User: My starting design is an 80-residue minibinder against the UPF0178 protein TDE_2151 from Treponema. How does it sit on the target?

Target sequence: MKIWVDADSCPVRIRQITAKAGERLKLPVIFAANREIPVPKGASMVVTENTEQAADLYITENSVEGDLAITRDIPLAKLLVDKGLYVINDRGTIFTRDNINTYLSARNFMYELQANGLAPEKTNSFGKKEIQKFSNLLDSLLAKALKQRHLDSRF

Starting binder: SRIIQRLMNLLEDYLEDDADNLEEYLEALQDLLEELIESGDQSKLGRFFRDFLITQIRMFKENIRREKEHEEGGDREFHQ

Backbone model:
């Protein structure tokens, strides 16, 4: 089991939490981005081509069913969910086959509005509560994923 | 308009911060649709919002239904 981080938009604190979880559980943590970024000790950095989709393509091609991915990119999350990964964003949203199309519909609608010059007035905060939510869900999801992997490896 | 801004703020919350209470999110979408209909907005943008709200409400109801099915049949993965 590997942990993939779409690092082009991932906050520093989320990167630190993810790498620490991987170190504790002895799981490889791979940060993919189109530019080199500082990564925590024990994590790997993959620098892709300098194109917007290169990191997405790298994660899609090199991940396997049962891996975990962290991304804010909903089109990427759709691809990875369909491939059988556990997928979460940097706020602790769990993307599933049941909910991903609803997220994709909302995202596409917002893109159309923004392309026409509209924008939400409210900005969502990112602080201690959101970080704690992410940390708790990451730990819970990793425990679930590892338990499922042990069950699948029997016989 | 105010309805438009409320919808965009609701969607931003959904997209960025996962709706912890799916029923509450669905109820907010339904309230917005009702308000938009009562407003009598016949504009191109008003129709665009109504069509989205109708579609999103339908999809979200189906999402809730599927999650209930997975809870009731939660050991399916065990048999594959």
């Amino acid at each position: 089991m590997k942990i993939w981080v779409d690092a082009d938009s991932c906050p520093v604190r989320i990167r630190q939490i993810t790498a620490k979880a991987g170190e504790r559980l002895k799981l490889p943590v791979i940060f993919a981005a189109n530019r080199e970024i500082p990564v925590p000790k024990g994590a790997s950095m993959v620098v892709t081509e300098n194109t917007e989709q290169a990191a997405d393509l790298y994660i899609t091609e090199n991940s396997v069913e049962g891996d975990l991915a962290i991304t804010r990119d909903i089109p990427l999350a759709k691809l990875l969910v369909d491939k059988g990964l556990y997928v979460i964003n940097d706020r602790g949203t769990i993307f599933t086959r049941d909910n991903i199309n609803t997220y994709l519909s909302a995202r596409n609608f917002m893109y159309e509005l923004q392309a026409n010059g509209l924008a939400p007035e409210k900005t969502n905060s990112f602080g201690k509560k959101e970080i704690q939510k992410f940390s708790n869900l990451l730990d819970s999801l990793l425990a679930k994923a590892l338990k499922q992997r042990h069950l699948d490896s029997r016989f | 308009s105010r309805i438009i801004q409320r919808l965009m703020n609701l969607l931003e919350d959904y997209l960025e911060d996962d709706a912890d209470n799916l029923e509450e999110y669905l109820e907010a979408l339904q309230d917005l649709l009702e308000e938009l209909i009562e407003s009598g907005d016949q504009s191109k943008l008003g129709r665009f919002f109504r069509d989205f709200l109708i579609t999103q409400i339908r999809m979200f109801k189906e999402n809730i239904r599927r999650e209930k099915e997975h809870e009731e049949g939660g050991d399916r993965e065990f048999h594959q």

Model: All structures and outcomes here are computed predictions, and none has been checked by experiment. The binder lays helices 1 and 3 against a target helix and the loop that follows it. Binder Leu7, Met8, Leu11, Tyr14, Leu15, Phe48, Phe49 and Phe52 cover a hydrophobic patch that includes target Tyr103, Ala106, Phe109, Met110 and Leu113. Polar residues on helix 1 meet the target loop from Ala119 to Asn124, while helix 3 reaches toward target Asp98.

User: What does the substitution Q5Y do?

Model: Binder Gln5, in helix 1, hydrogen-bonds to the backbone of target Ala119 and rests against Pro120 and Glu121. With tyrosine, predicted affinity is lower. The ring finds no lasting contact, and binder Asn9 loses its bond to the target Glu121 backbone. Tyrosine probably cannot reproduce the amide's fit against this loop.

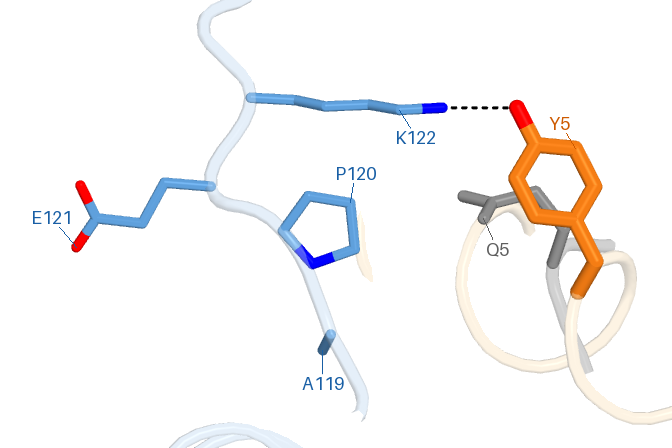
Q5Y near target Ala119, Pro120, Glu121 and Lys122, with the old side chain gray, the new one orange and target residues blue. These views use one predicted model apiece and draw its polar contacts as dashes; the text counts only contacts that most of the models share.

User: And L15Q, farther along that helix?

Model: Binder Leu15 nestles among target Tyr103, Ala106, Arg107 and Met110. The modelled interaction gets much weaker. The variant has no reliable placement on the target, plausibly because a polar amide is costly to bury in this largely nonpolar site.

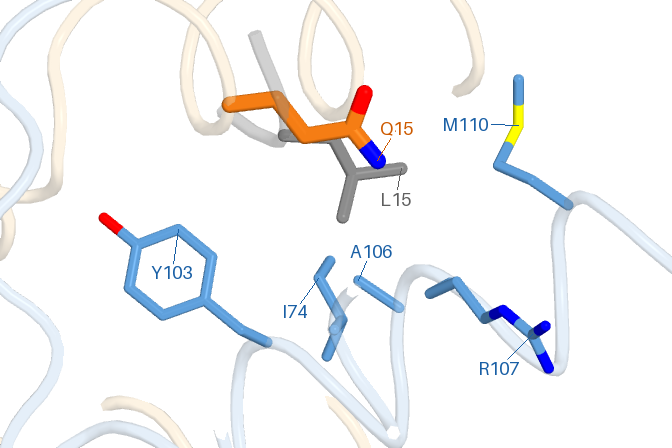
L15Q laid onto the earlier design's pose, with target Ile74, Tyr103, Ala106, Arg107 and Met110.

User: What about Y14L next door?

Model: Binder Tyr14 lies across target Thr102, Tyr103 and Ala106. Leucine lowers predicted affinity. It reaches only Tyr103, and binder Leu15 loses its own contact with that residue. Hydrophobicity alone seems unable to replace the breadth of the ring.

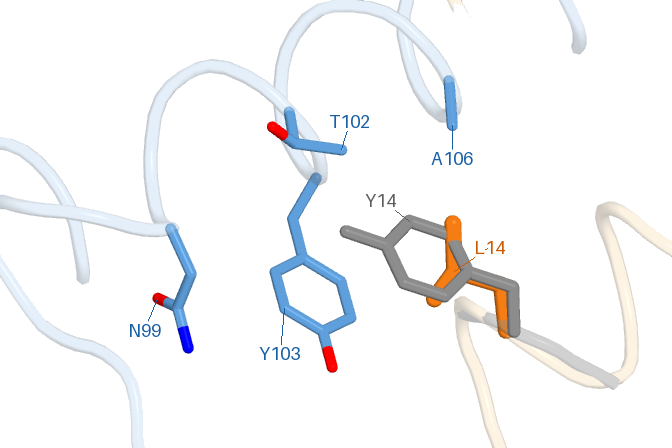
Y14L beside target Asn99, Thr102, Tyr103 and Ala106.

User: How does F78L fare?

Model: Binder Phe78 sits in the C-terminal loop and has no stable contact with the target. Predicted affinity is about the same. Leucine makes none either, which likely explains the indifference.

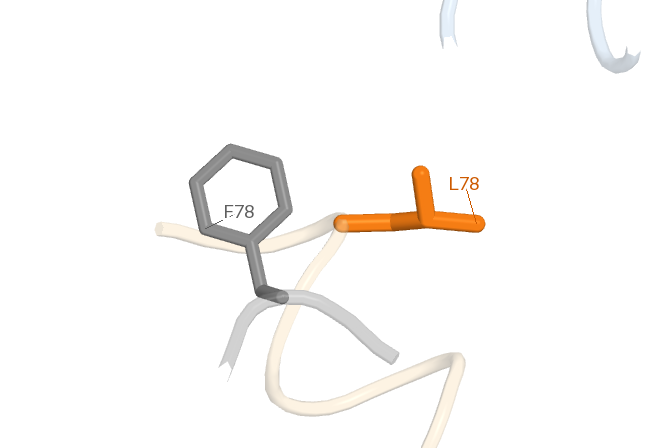
F78L, with the old binder laid onto the new pose and no target residue close enough to draw.

User: What happens with M8N?

Model: Binder Met8, in helix 1, fits between target Met110 and Leu113 and the loop residues Leu118, Ala119 and Pro120. Predicted affinity is far lower with asparagine, and the binder's position becomes uncertain. A short, polar side chain presumably cannot fill this hydrophobic recess as long, flexible methionine does.

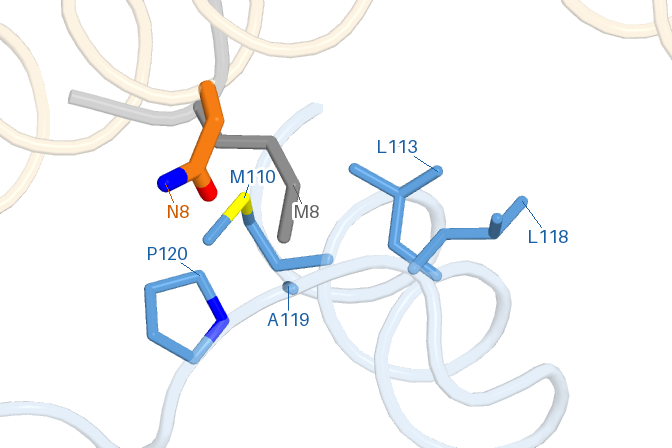
M8N among target Met110, Leu113, Leu118, Ala119 and Pro120.

User: And Q5E?

Model: The running best is still the starting design, with binder Gln5 bonded to the target Ala119 backbone. Glutamate weakens the modelled interaction. Like tyrosine, it holds no steady contact, and binder Asn9 again loses its backbone bond. Glutamate has nearly glutamine's shape but cannot donate a hydrogen bond, so both variants suggest a need for a well-placed donor.

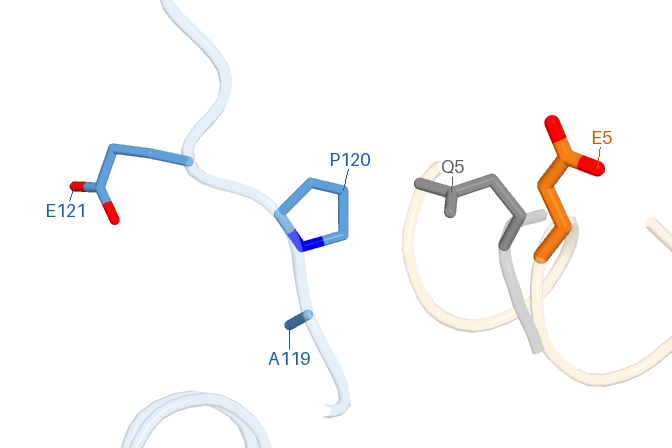
Q5E near target Ala119, Pro120 and Glu121.

User: What does E77T do?

Model: Binder Glu77, in the C-terminal loop, has no regular partner on the target. The modelled interaction is essentially unchanged. Threonine finds no partner either, consistent with this tail contributing little.

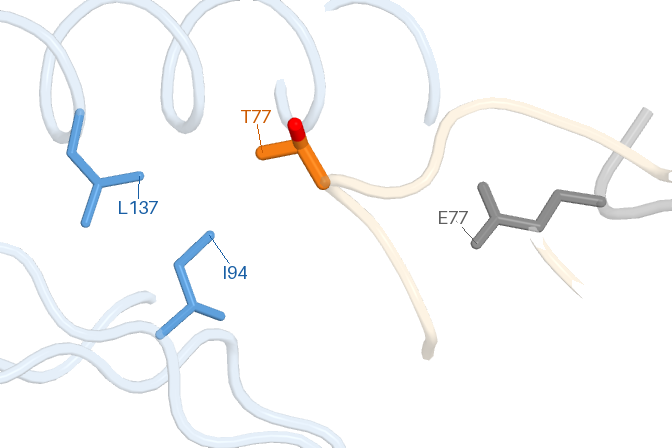
E77T, with the old binder laid onto the new pose and target Ile94 and Leu137 drawn.

User: How about E12Q?

Model: Binder Glu12, in helix 1, touches target Pro120 and bonds through its own backbone to Asn124. Predicted affinity is higher, and this variant becomes the running best. Gln12 keeps the Pro120 contact and hydrogen-bonds to target Asn124 and the Lys122 backbone. Binder Asp13 also gains a bond to Asn124, though binder Glu16 loses its salt bridge to target Arg72. The amide's ability to donate hydrogen bonds probably suits the loop.

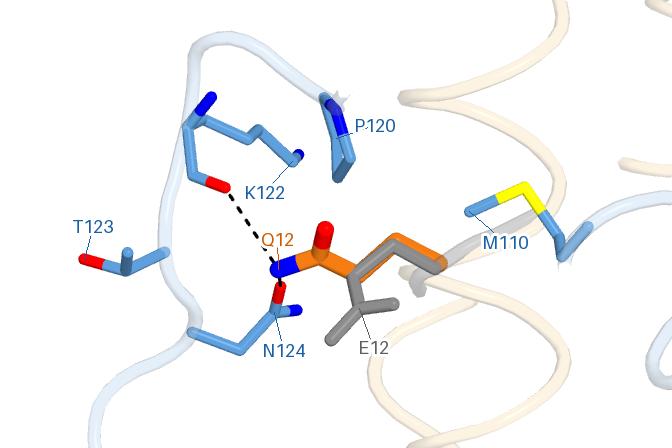
E12Q with target Met110, Pro120, Lys122, Thr123 and Asn124.

User: And Q12Y on that design?

Model: This replaces the binder glutamine that contacts target Pro120, Lys122 and Asn124. The modelled interaction gets weaker, so Gln12 stays. Tyrosine lies against those residues and Thr123 but makes none of the hydrogen bonds, and binder Asp13 loses its bond to Asn124. Broader packing apparently does not make up for the polar fit.

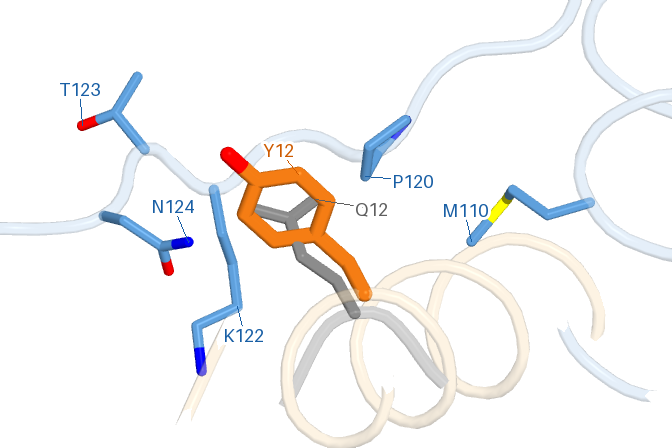
Q12Y with target Met110, Pro120, Lys122, Thr123 and Asn124.

User: What comes of Y14T?

Model: Here threonine replaces the binder ring covering target Thr102, Tyr103 and Ala106. Predicted affinity is much lower, and no dependable pose emerges. Taken with the milder loss for leucine, this suggests that position 14 needs a large packing surface. Threonine's branched side chain may also unsettle the helix.

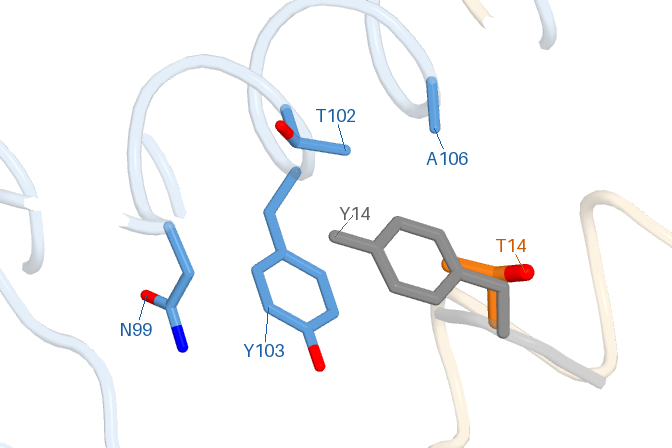
Y14T beside target Asn99, Thr102, Tyr103 and Ala106.

User: What about F49A?

Model: Binder Phe49, in helix 3, presses against target Phe109 and Leu113. With alanine the modelled interaction gets stronger, and F49A joins E12Q in the running best. Ala49 touches only Phe109. Binder Asn9 gains a hydrogen bond to target Glu121, while binder Gln12 loses its bond to target Asn124. These contacts do not clearly explain the gain, though removing a rigid ring may let the helices settle better.

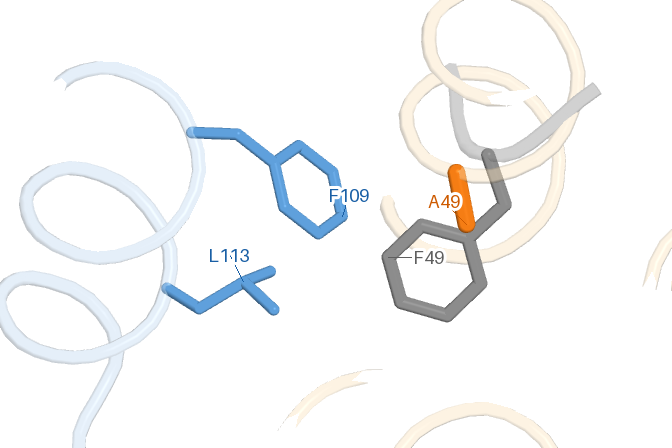
F49A facing target Phe109 and Leu113.

User: How does D18G fare?

Model: Binder Asp18, in the loop after helix 1, touches target Thr93 and hydrogen-bonds to Tyr103. Glycine gives higher predicted affinity and is carried forward too. It only grazes those residues, but binder Glu16 gains a hydrogen bond to target Asn124, and binder Gln56 now rests on target Thr102. A more flexible turn, or one less charge in an acidic stretch, may help the neighbors seat.

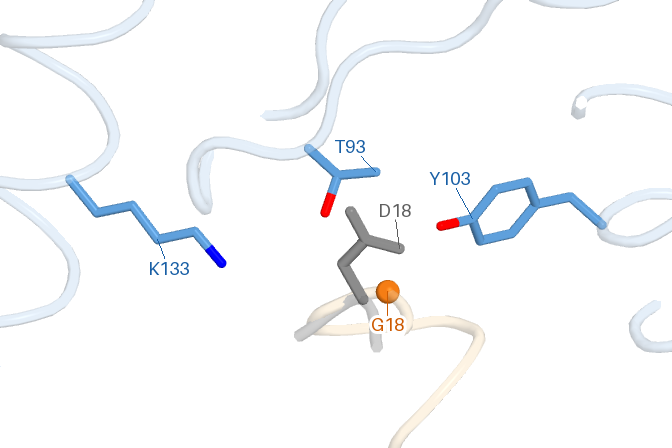
D18G near target Thr93, Tyr103 and Lys133.

User: And A49M?

Model: Binder Ala49 contacts target Phe109. Predicted affinity holds about level, so alanine remains. Methionine touches the same residue, and binder Ile4 picks up target Leu113 as binder Asn9 loses a bond to target Glu121. Since a long, flexible side chain is tolerated, phenylalanine's drawback here may be its shape more than its size.

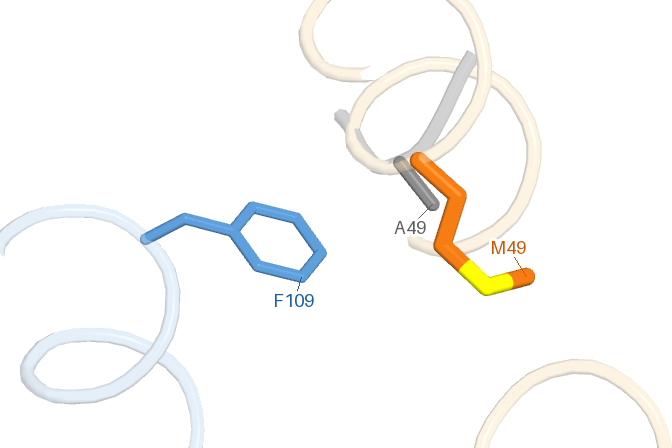
A49M facing target Phe109.

User: What does F52H do?

Model: In the running best, binder Phe52 on helix 3 covers target Ser105, Ala106 and Phe109. Histidine makes the modelled interaction weaker. It keeps Ser105 and Phe109 but loses Ala106, and binder Gln56 no longer packs against target Thr102. The smaller, more polar ring is probably a poorer match for this mostly nonpolar surface.

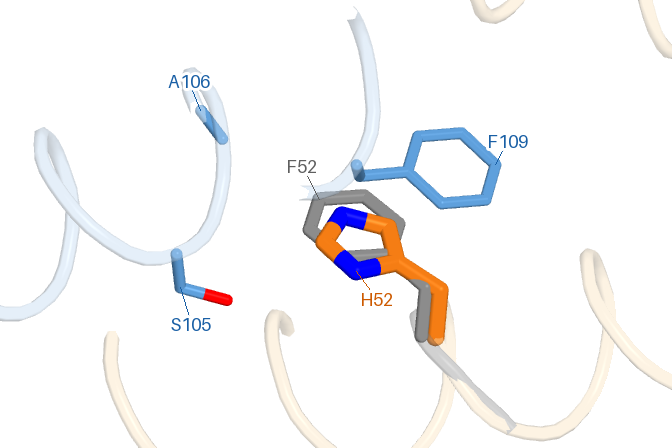
F52H against target Ser105, Ala106 and Phe109.

User: How about D13A?

Model: Binder Asp13, in helix 1, hydrogen-bonds to target Asn124. There is no appreciable change in predicted affinity. Alanine only brushes Asn124, and binder Glu16 trades contacts there for one with target Thr123. The aspartate's bond appears dispensable.

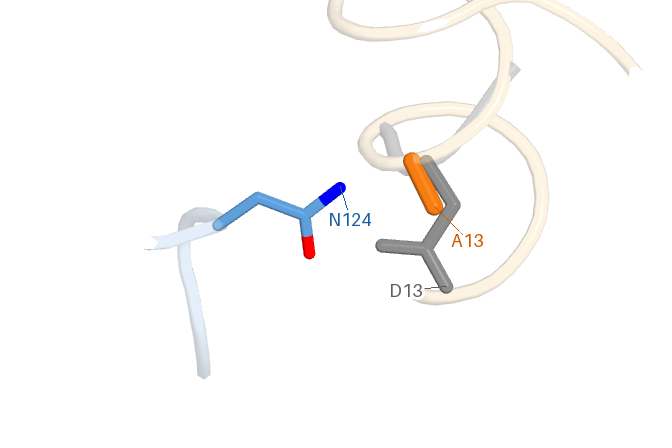
D13A beside target Asn124.

User: And D13Y?

Model: The running best still has Asp13 and its bond to target Asn124. The modelled interaction is about as strong with tyrosine, which scarcely reaches Asn124. Tolerance of both small and large side chains suggests a position on the rim of the interface.

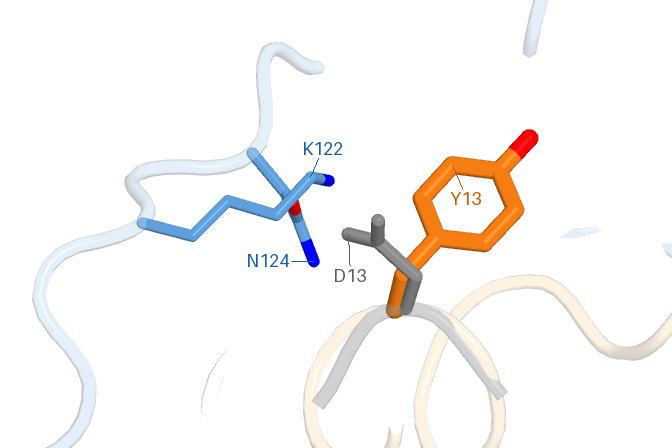
D13Y near target Lys122 and Asn124.

User: What happens with F48Y?

Model: Binder Phe48, in helix 3, lies against target Phe109, Glu112 and Leu113. Predicted affinity is similar, and phenylalanine stays. Tyrosine keeps Phe109 and Glu112 while giving up Leu113, so either ring seems to supply enough packing.

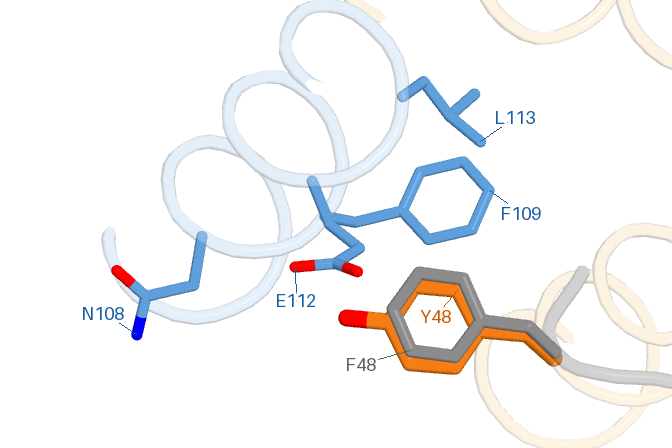
F48Y with target Asn108, Phe109, Glu112 and Leu113.

User: What about R2S?

Model: Binder Arg2, at the start of helix 1, forms a salt bridge with target Glu121 in the running best. Serine leaves predicted affinity roughly where it is and is not adopted. It has no lasting target contact. The bridge may be worth little because water competes for exposed charges.

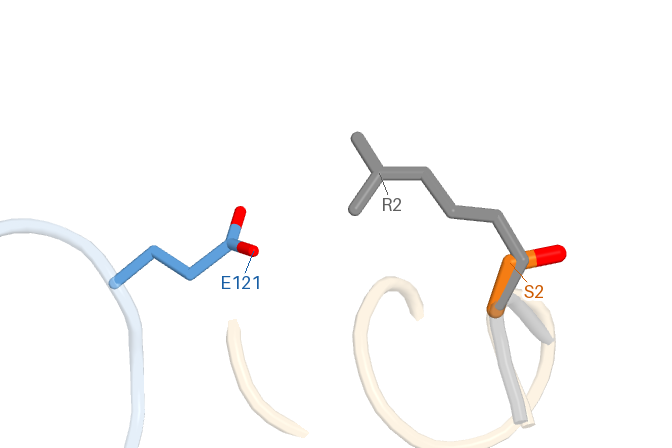
R2S near target Glu121.

User: And Q56E?

Model: Binder Gln56, in helix 3, rests on target Thr102 and hydrogen-bonds to its backbone and to Ser105. The strength of the modelled interaction hardly moves, so glutamine stays. Glutamate keeps the packing and the Ser105 bond but loses the backbone bond, while binder Asp13 gains a salt bridge to target Lys122. The losses and gains may offset each other.

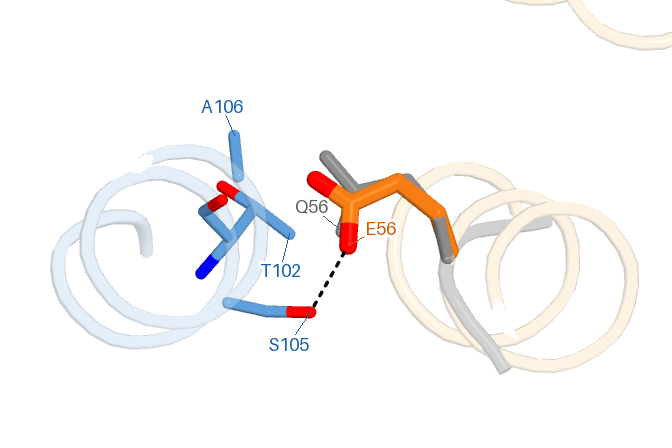
Q56E beside target Thr102, Ser105 and Ala106.

User: Which design is best overall?

Model: It is the variant carrying E12Q/D18G/F49A, with far higher predicted affinity than the start and a confidently modelled interface.

Its sequence: SRIIQRLMNLLQDYLEDGADNLEEYLEALQDLLEELIESGDQSKLGRFARDFLITQIRMFKENIRREKEHEEGGDREFHQ

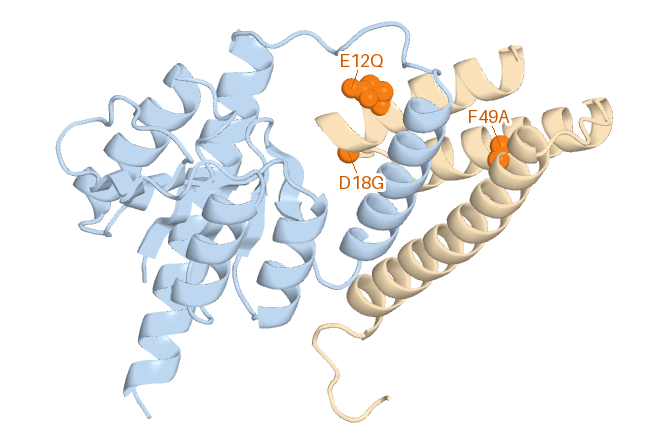
The whole final complex, with the target pale blue, the binder pale orange and the side chains that differ from the start as orange spheres.

User: So what does this target want from a binder?

Model: The predictions favor a hydrophobic face over the target helix from Thr102 to Leu113. On the binder, that means a long nonpolar side chain like Met8, an aliphatic one like Leu15, and broad aromatic rings like Tyr14 and Phe52. Polar replacements at 8 and 15, and threonine at 14, are the changes most to avoid. Position 48 accepts phenylalanine or tyrosine, whereas 49 does better with alanine or methionine than with phenylalanine.

Along the target loop from Ala119 to Asn124, the predictions favor glutamine at binder positions 5 and 12 over glutamate or tyrosine, probably for its neutral, hydrogen-donating amide. They also prefer glycine to aspartate at 18, just past helix 1. Binder positions 2, 13, 56, 77 and 78 tolerate the substitutions tried, so a contact seen in a model does not always add to predicted affinity.